# Tuning a minibinder against a putative nucleotidyltransferase

The surface this binder covered had two main features: an exposed β-strand edge and, beside it, a helix with a hydrophobic face bordered by charged side chains. It belonged to a putative nucleotidyltransferase from Hyphomicrobiales, possibly a single domain of that protein. All structures and outcomes here were computed rather than measured, so real binding may differ.

Target sequence: MQTSEVISRLRAVEPQLRAFGVDGLYLFGSYARNEAGPDSDVDVFIDRAPGTKLDLDAFVGAYDVLKSALPVNVDYGTRTGLSKLIRDQIEMEAIRIF

Starting binder, 85 residues: MIYHVEVYSSTLPPEEIDFDKDLELTDEADIEADSQREVIRKAYDEYGGDDSIIAIKLKSDENVVILVFYNGEPIKQFRREKLKQ

In the starting model, binder strand 5 paired with the target's strand edge through backbone hydrogen bonds, Ile75 to target Thr78 and Gln77 to target Tyr76. Binder Ile40, Arg41 and Phe69 gathered around target Leu56, while Arg37 and Arg41 of binder helix 1 formed salt bridges with target Asp64 and Asp57, respectively. Below, residues belong to the binder unless labelled as the target's.

## 1. Arg41→Ile, Glu73→Asp and Ile75→Tyr

Against the starting design, this candidate was predicted to lose on affinity. Arg41 had paired with target Asp57, and Glu73 on strand 5 with target Arg48. Isoleucine has no charge and aspartate has less reach than glutamate, so both bridges may have suffered. The candidate could not be placed reliably on the target, leaving its contacts, including those of Tyr75, unknown.

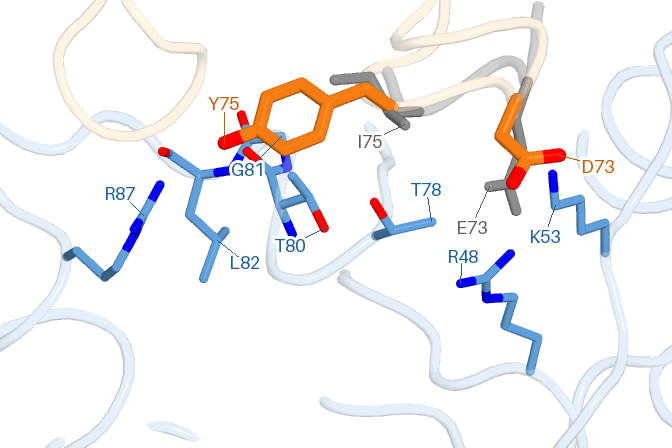
Ile75→Tyr and Glu73→Asp overlaid on the earlier pose near target Arg48, Thr78 and Thr80, with old side chains gray, new ones orange and target residues blue. Throughout, dashed lines are the polar contacts of just the one model drawn; the text counts only contacts that most of the models share.

## 2. Ile40→Met and Leu67→Gly

As a result of these replacements, predicted affinity fell. Ile40 on helix 1 had rested against target Leu56, which Leu67 on strand 4 only grazed. No trustworthy complex emerged, but glycine is a poor strand former and may have loosened the binder's own packing.

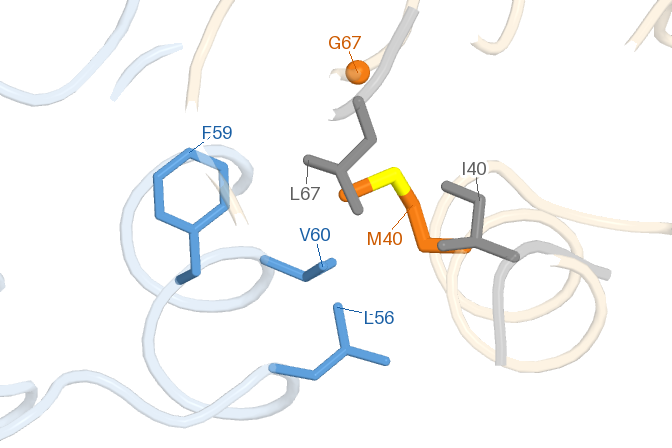
Ile40→Met and Leu67→Gly with target Leu56, Phe59 and Val60.

## 3. Asp18→Phe and Pro74→Ser

For the modelled complex, this pair was a strongly affinity-reducing change. Loop residue Asp18 had made no lasting contact, whereas Pro74 on strand 5 had lain against target Phe59. Trading a rigid nonpolar ring for a small polar side chain was a plausible cause, although the new binding mode was uncertain and neither replacement was tested alone.

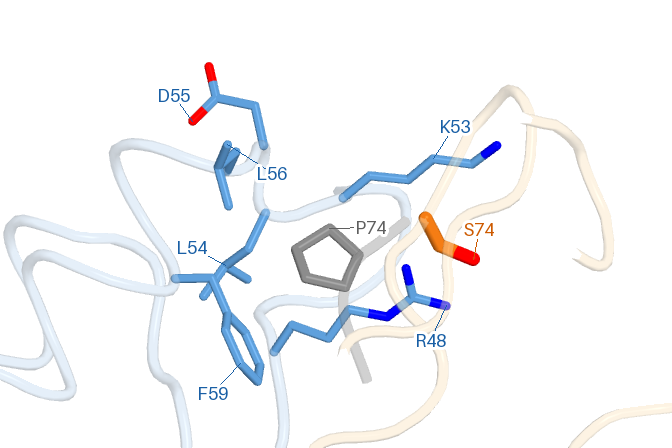
Pro74→Ser overlaid on the earlier pose near target Leu56 and Phe59.

## 4. Pro14→Thr, Glu73→Asp and Ile75→Lys

Versus the starting design, this candidate was expected to bind far worse. Pro14 had sat in a loop without steady contact. Shortening Glu73 may have weakened its bridge to target Arg48, and Lys75 could have brought positive charge near that same arginine. There was no dependable pose to confirm either idea.

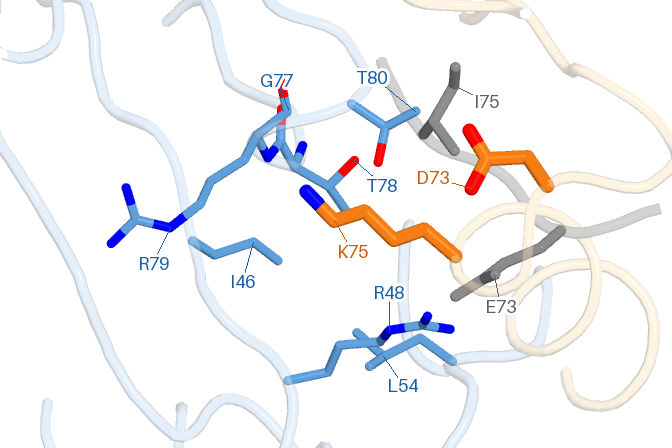
Ile75→Lys and Glu73→Asp overlaid on the earlier pose near target Arg48 and Thr78.

## 5. Glu15→Asp and Gln77→Ile

Against the starting design, this candidate won on predicted affinity. Loop residue Glu15 had only brushed target Lys84 and Arg87. Asp15 settled against that lysine, made a backbone hydrogen bond to it, and formed a salt bridge with the arginine. Ile77 kept glutamine's strand pairing and its contacts with target Phe59, Tyr63 and Tyr76, an aromatic patch that probably suited a nonpolar, strand-favoring side chain.

Nearby, Arg79 left the like charge of target Lys67, touched target Asn73 and gained a backbone hydrogen bond with target Asp75. The credit could not be divided, and both replacements were carried forward in the best design so far.

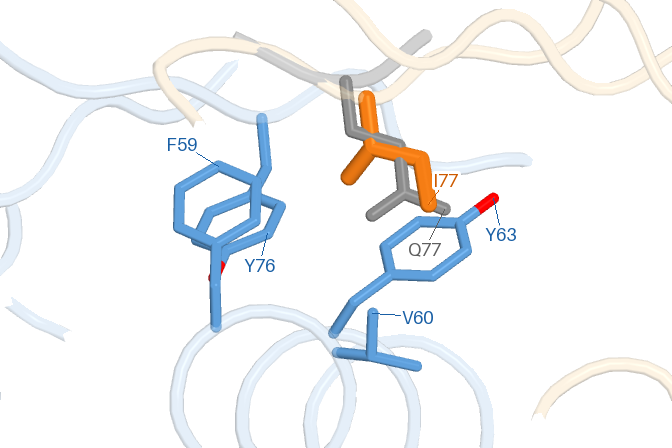
Gln77→Ile with target Phe59, Val60, Tyr63 and Tyr76.

## 6. Ile75→Tyr and Arg79→Leu

With these two strand 5 replacements, computed affinity dropped. Tyr75 kept the backbone bond to target Thr78 and added contact with target Thr80, while Leu79 preserved arginine's contacts. However, Leu67 came away from target Phe59 and Pro74 from target Leu56, suggesting that the local gain cost hydrophobic packing elsewhere.

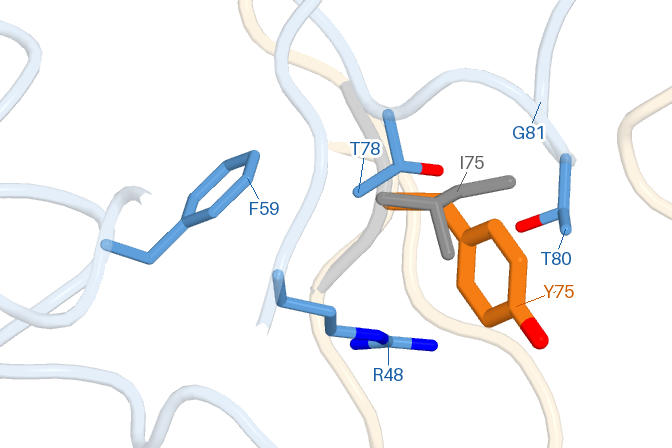
Ile75→Tyr with target Arg48, Thr78 and Thr80.

## 7. Pro74→Phe, Ile75→Ser and Phe78→Asn

Together, these were predicted to be an affinity-reducing change. Strand 5 held its contacts: Phe74 added target Asp55 to proline's partners, Ser75 still paired with target Thr78, and Asn78 still touched target Asp75. Arg79 even gained a bridge to target Asp41. Yet Ile40 lost target Leu56 and Val60, and Phe69 lost target Leu56, perhaps because the larger ring at position 74 crowded them out.

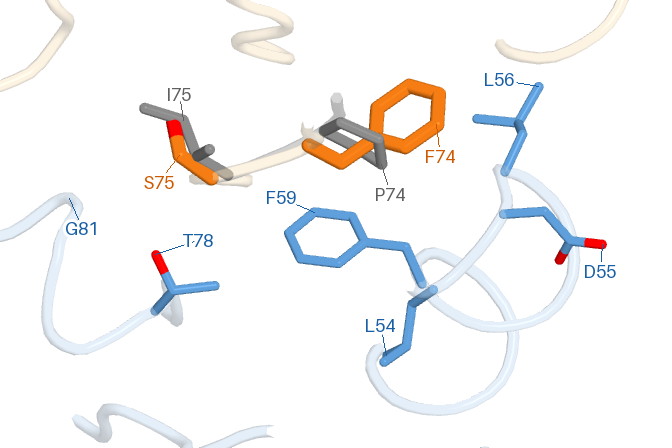
Pro74→Phe and Ile75→Ser with target Asp55, Leu56, Phe59 and Thr78.

## 8. Asp15→Phe and Leu67→Lys

Versus the best design so far, this candidate was modelled as binding much worse. Phenylalanine could not reproduce the salt bridge from Asp15 to target Arg87, and lysine put a charge where Leu67 had met target Phe59. Either could have hurt, but the complex was too uncertain to read new contacts from.

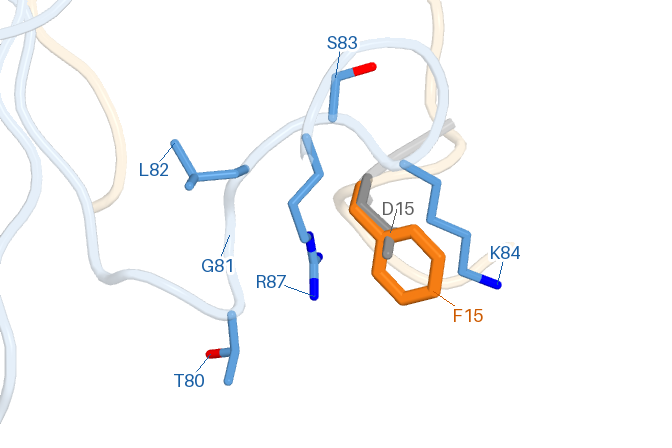
Asp15→Phe overlaid on the earlier pose near target Ser83, Lys84 and Arg87.

## 9. Phe69→Tyr and Ile75→Arg

Against the best design so far, this pair lost on predicted affinity. On strand 4, Tyr69 gave up phenylalanine's contact with target Leu56, and Arg41 also slipped off that leucine. Arg75 retained the strand pairing and hydrogen-bonded to target Thr80, but sat close to target Arg48. Repulsion and poorer packing probably outweighed the new bond.

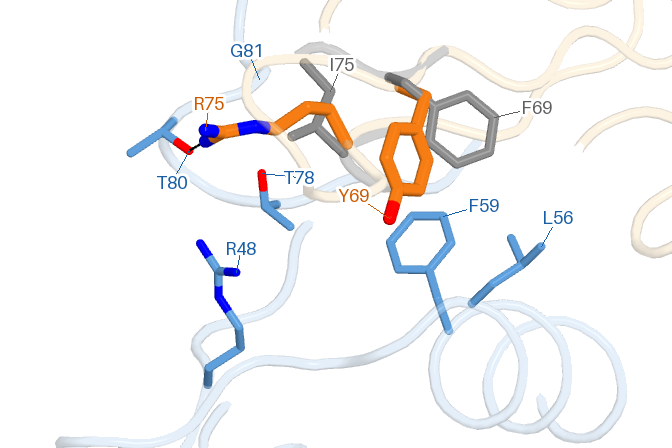
Ile75→Arg and Phe69→Tyr with target Arg48, Leu56, Thr78 and Thr80.

## 10. Glu73→Gly and Ile77→Tyr

As a result of these replacements, much of the expected affinity was lost. Glu73 had bridged to target Arg48 and Lys53, and glycine held neither. Tyr77 kept isoleucine's partners, but farther away Asp15 lost its bonds to target Lys84 and Arg87, and Glu16 its bridge to target Lys84. The bulkier ring may have shifted the binder, though the missing glutamate could also have been responsible.

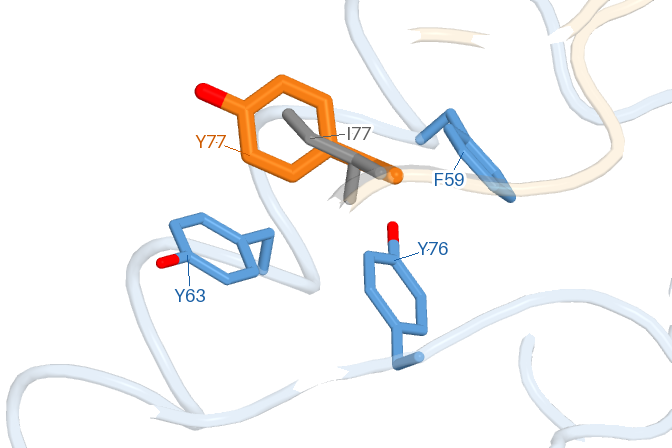
Ile77→Tyr with target Phe59, Tyr63 and Tyr76.

## 11. Leu12→Val, Glu73→Asp and Pro74→Val

In the computed complex, this set was an affinity-reducing change. The binder adopted a different pose, in which Asp73 no longer held target Arg48 or Lys53 and Val74 lacked proline's contacts with target Leu56 and Phe59. Loop position 12 had no steady contact before or after, which pointed tentatively to positions 73 and 74 as setting the orientation.

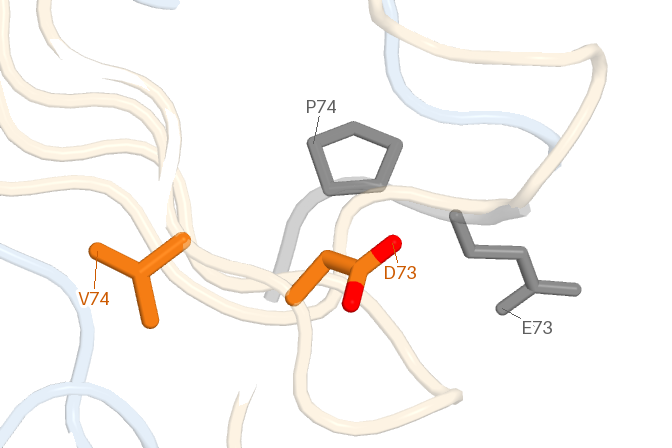
Pro74→Val and Glu73→Asp, with the earlier binder overlaid on the new pose.

## 12. Ile77→Val and Arg79→Val

Versus the best design so far, this candidate was predicted to bind about equally well. Both valines kept their predecessors' contacts, consistent with β-branched residues suiting a paired strand. Asp15 lost its bridge to target Arg87, Arg41 its contact with target Leu56, and Leu67 its contact with target Phe59, so the contacts did not fully explain the tie. Neither valine was kept.

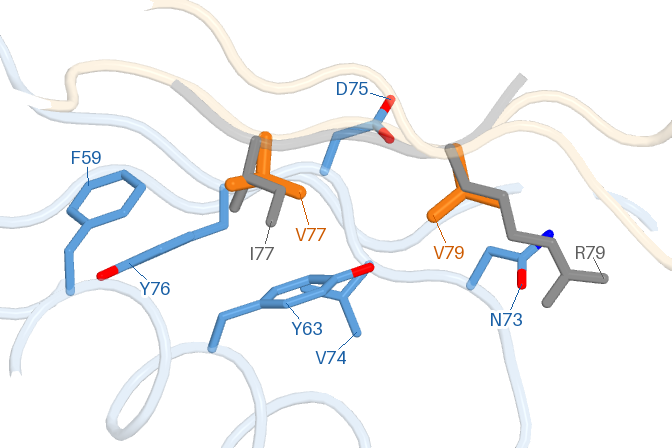
Ile77→Val and Arg79→Val with target Phe59, Tyr63, Asn73, Asp75 and Tyr76.

## 13. Asp15→Gly and Pro74→Thr

Against the best design so far, this candidate lost on modelled affinity. It docked differently, and neither new residue engaged the target consistently. The likely reason was that two separate holds had gone at once, Asp15 on target Lys84 and Arg87, and Pro74 on target Leu56 and Phe59.

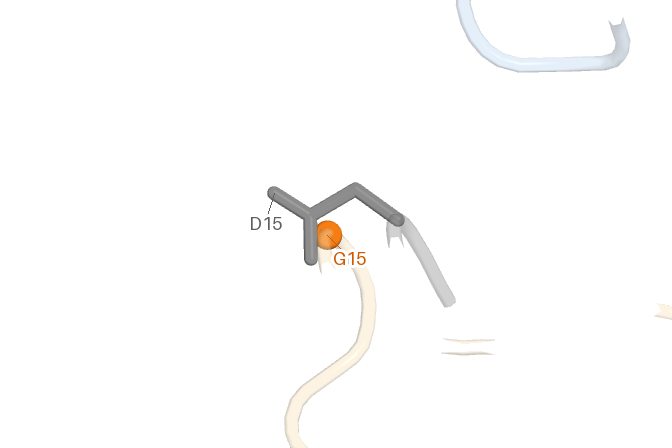
Asp15→Gly, with the earlier binder overlaid on the new pose.

## 14. Val65→Leu and Lys76→Arg

With these replacements, predicted affinity rose. Val65 on strand 4 had made no steady contact, but the longer leucine reached target Tyr63. On strand 5, Arg76 kept lysine's contact with target Gly77 and added a salt bridge to target Asp75, plausibly through its longer reach and broader charged group.

Tyr70 also met target Thr80, while Leu67 released target Phe59 and Arg79 lost its hold on target Asn73 and Asp75. Either replacement could have driven the gain, and both were carried forward.

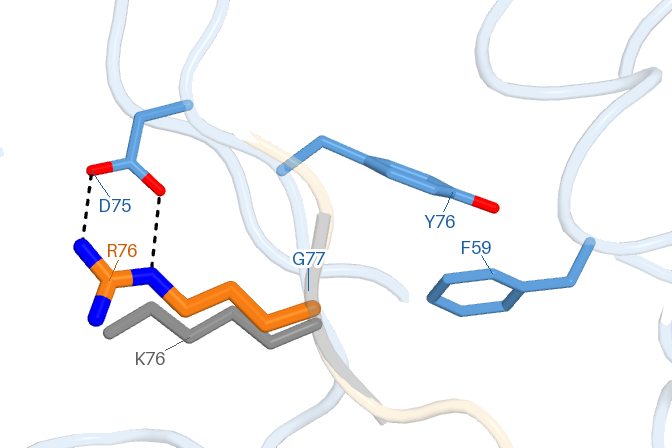
Lys76→Arg with target Asp75, Tyr76 and Gly77.

## 15. Asp15→Gly and Pro74→Thr on the updated design

Here the pair was computed to be a sharply affinity-reducing change. Asp15 had engaged target Ser83, Lys84 and Arg87, and Pro74 had covered target Leu56 and Phe59. Without them, no convincing pose was found. The contacts added at positions 65 and 76 apparently could not compensate.

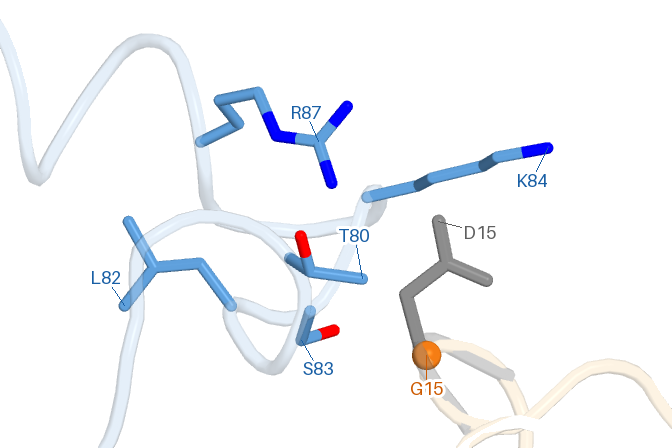
Asp15→Gly overlaid on the earlier pose near target Ser83, Lys84 and Arg87.

## 16. Phe19→Tyr, Arg79→Glu and Lys84→Leu

Versus the best design so far, this candidate was expected to bind better. Arg79 had only skimmed target Asp41, Tyr63 and Asn73, whereas Glu79 formed a salt bridge with target Lys67. Glu16 also gained packing against target Lys84. Binder loop positions 19 and 84 had no steady contact before or after, so the charge reversal was the likeliest explanation, though it was not isolated. All three replacements were carried forward.

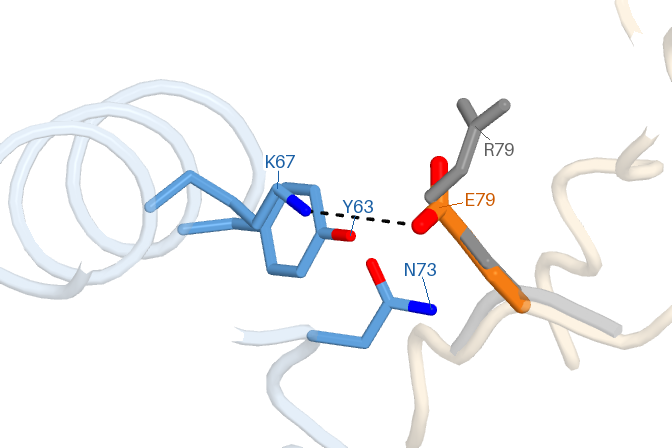
Arg79→Glu with target Tyr63, Lys67 and Asn73.

## 17. Pro74→Thr, Arg76→Lys and Ile77→Ala

Against the best design so far, this candidate lost heavily on predicted affinity. Thr74 retained target Phe59 but not target Leu56, and Lys76 lacked the bridge to target Asp75. Ala77 kept the backbone bond and aromatic neighbors but no longer reached target Val60, and Tyr70 left target Thr80. Several smaller losses along strand 5 probably added up.

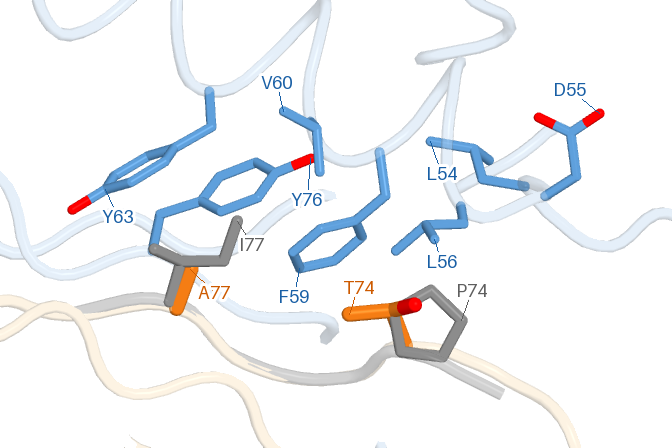
Ile77→Ala and Pro74→Thr with target Leu56, Phe59, Val60, Tyr63 and Tyr76.

## What this target wants from a binder

Candidate 16 was the best overall and was predicted to bind far better than the start, with a confidently modelled interface. It carried Glu15→Asp, Phe19→Tyr, Val65→Leu, Lys76→Arg, Gln77→Ile, Arg79→Glu and Lys84→Leu.

Final sequence: MIYHVEVYSSTLPPDEIDYDKDLELTDEADIEADSQREVIRKAYDEYGGDDSIIAIKLKSDENVLILVFYNGEPIRIFEREKLLQ

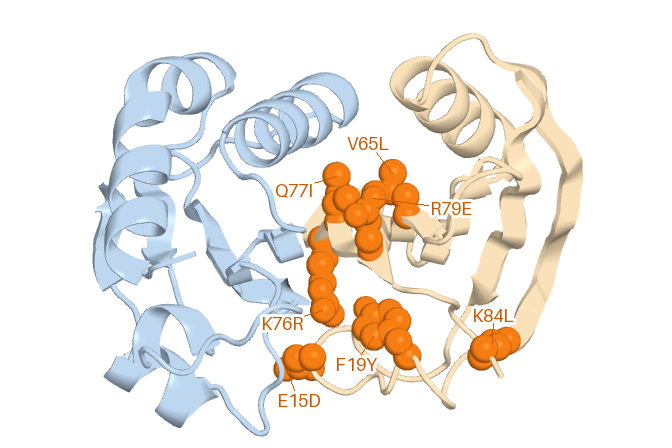
The whole final complex, with the target pale blue, the binder pale orange and side chains that differ from the start as orange spheres.

The predictions favored a paired strand backed by hydrophobic packing. Positions 75 and 77 supplied the backbone bonds, and a branched nonpolar residue at 77, isoleucine or probably valine, suited the target's aromatic patch. Pro74 covered target Leu56 and Phe59, Leu65 reached target Tyr63, and Ile40, Arg41, Tyr44 and Phe69 surrounded target Leu56.

Around that center, they favored complementary charges. Acidic residues suited positions 15 and 16 facing target Arg87 and Lys84, with glutamate at 73 facing target Arg48 and Lys53, and at 79 facing target Lys67. Arginines at 37, 41 and 76 met target Asp64, Asp57 and Asp75, respectively.

Because replacements always came in groups, the warnings are inferences. The predictions disfavored replacing Pro74 or Ile75, shortening Glu73, removing the acid at 15, putting glycine or lysine at 67, and using alanine or tyrosine at 77. They also argued against gaining a polar contact at the expense of packing around target Leu56.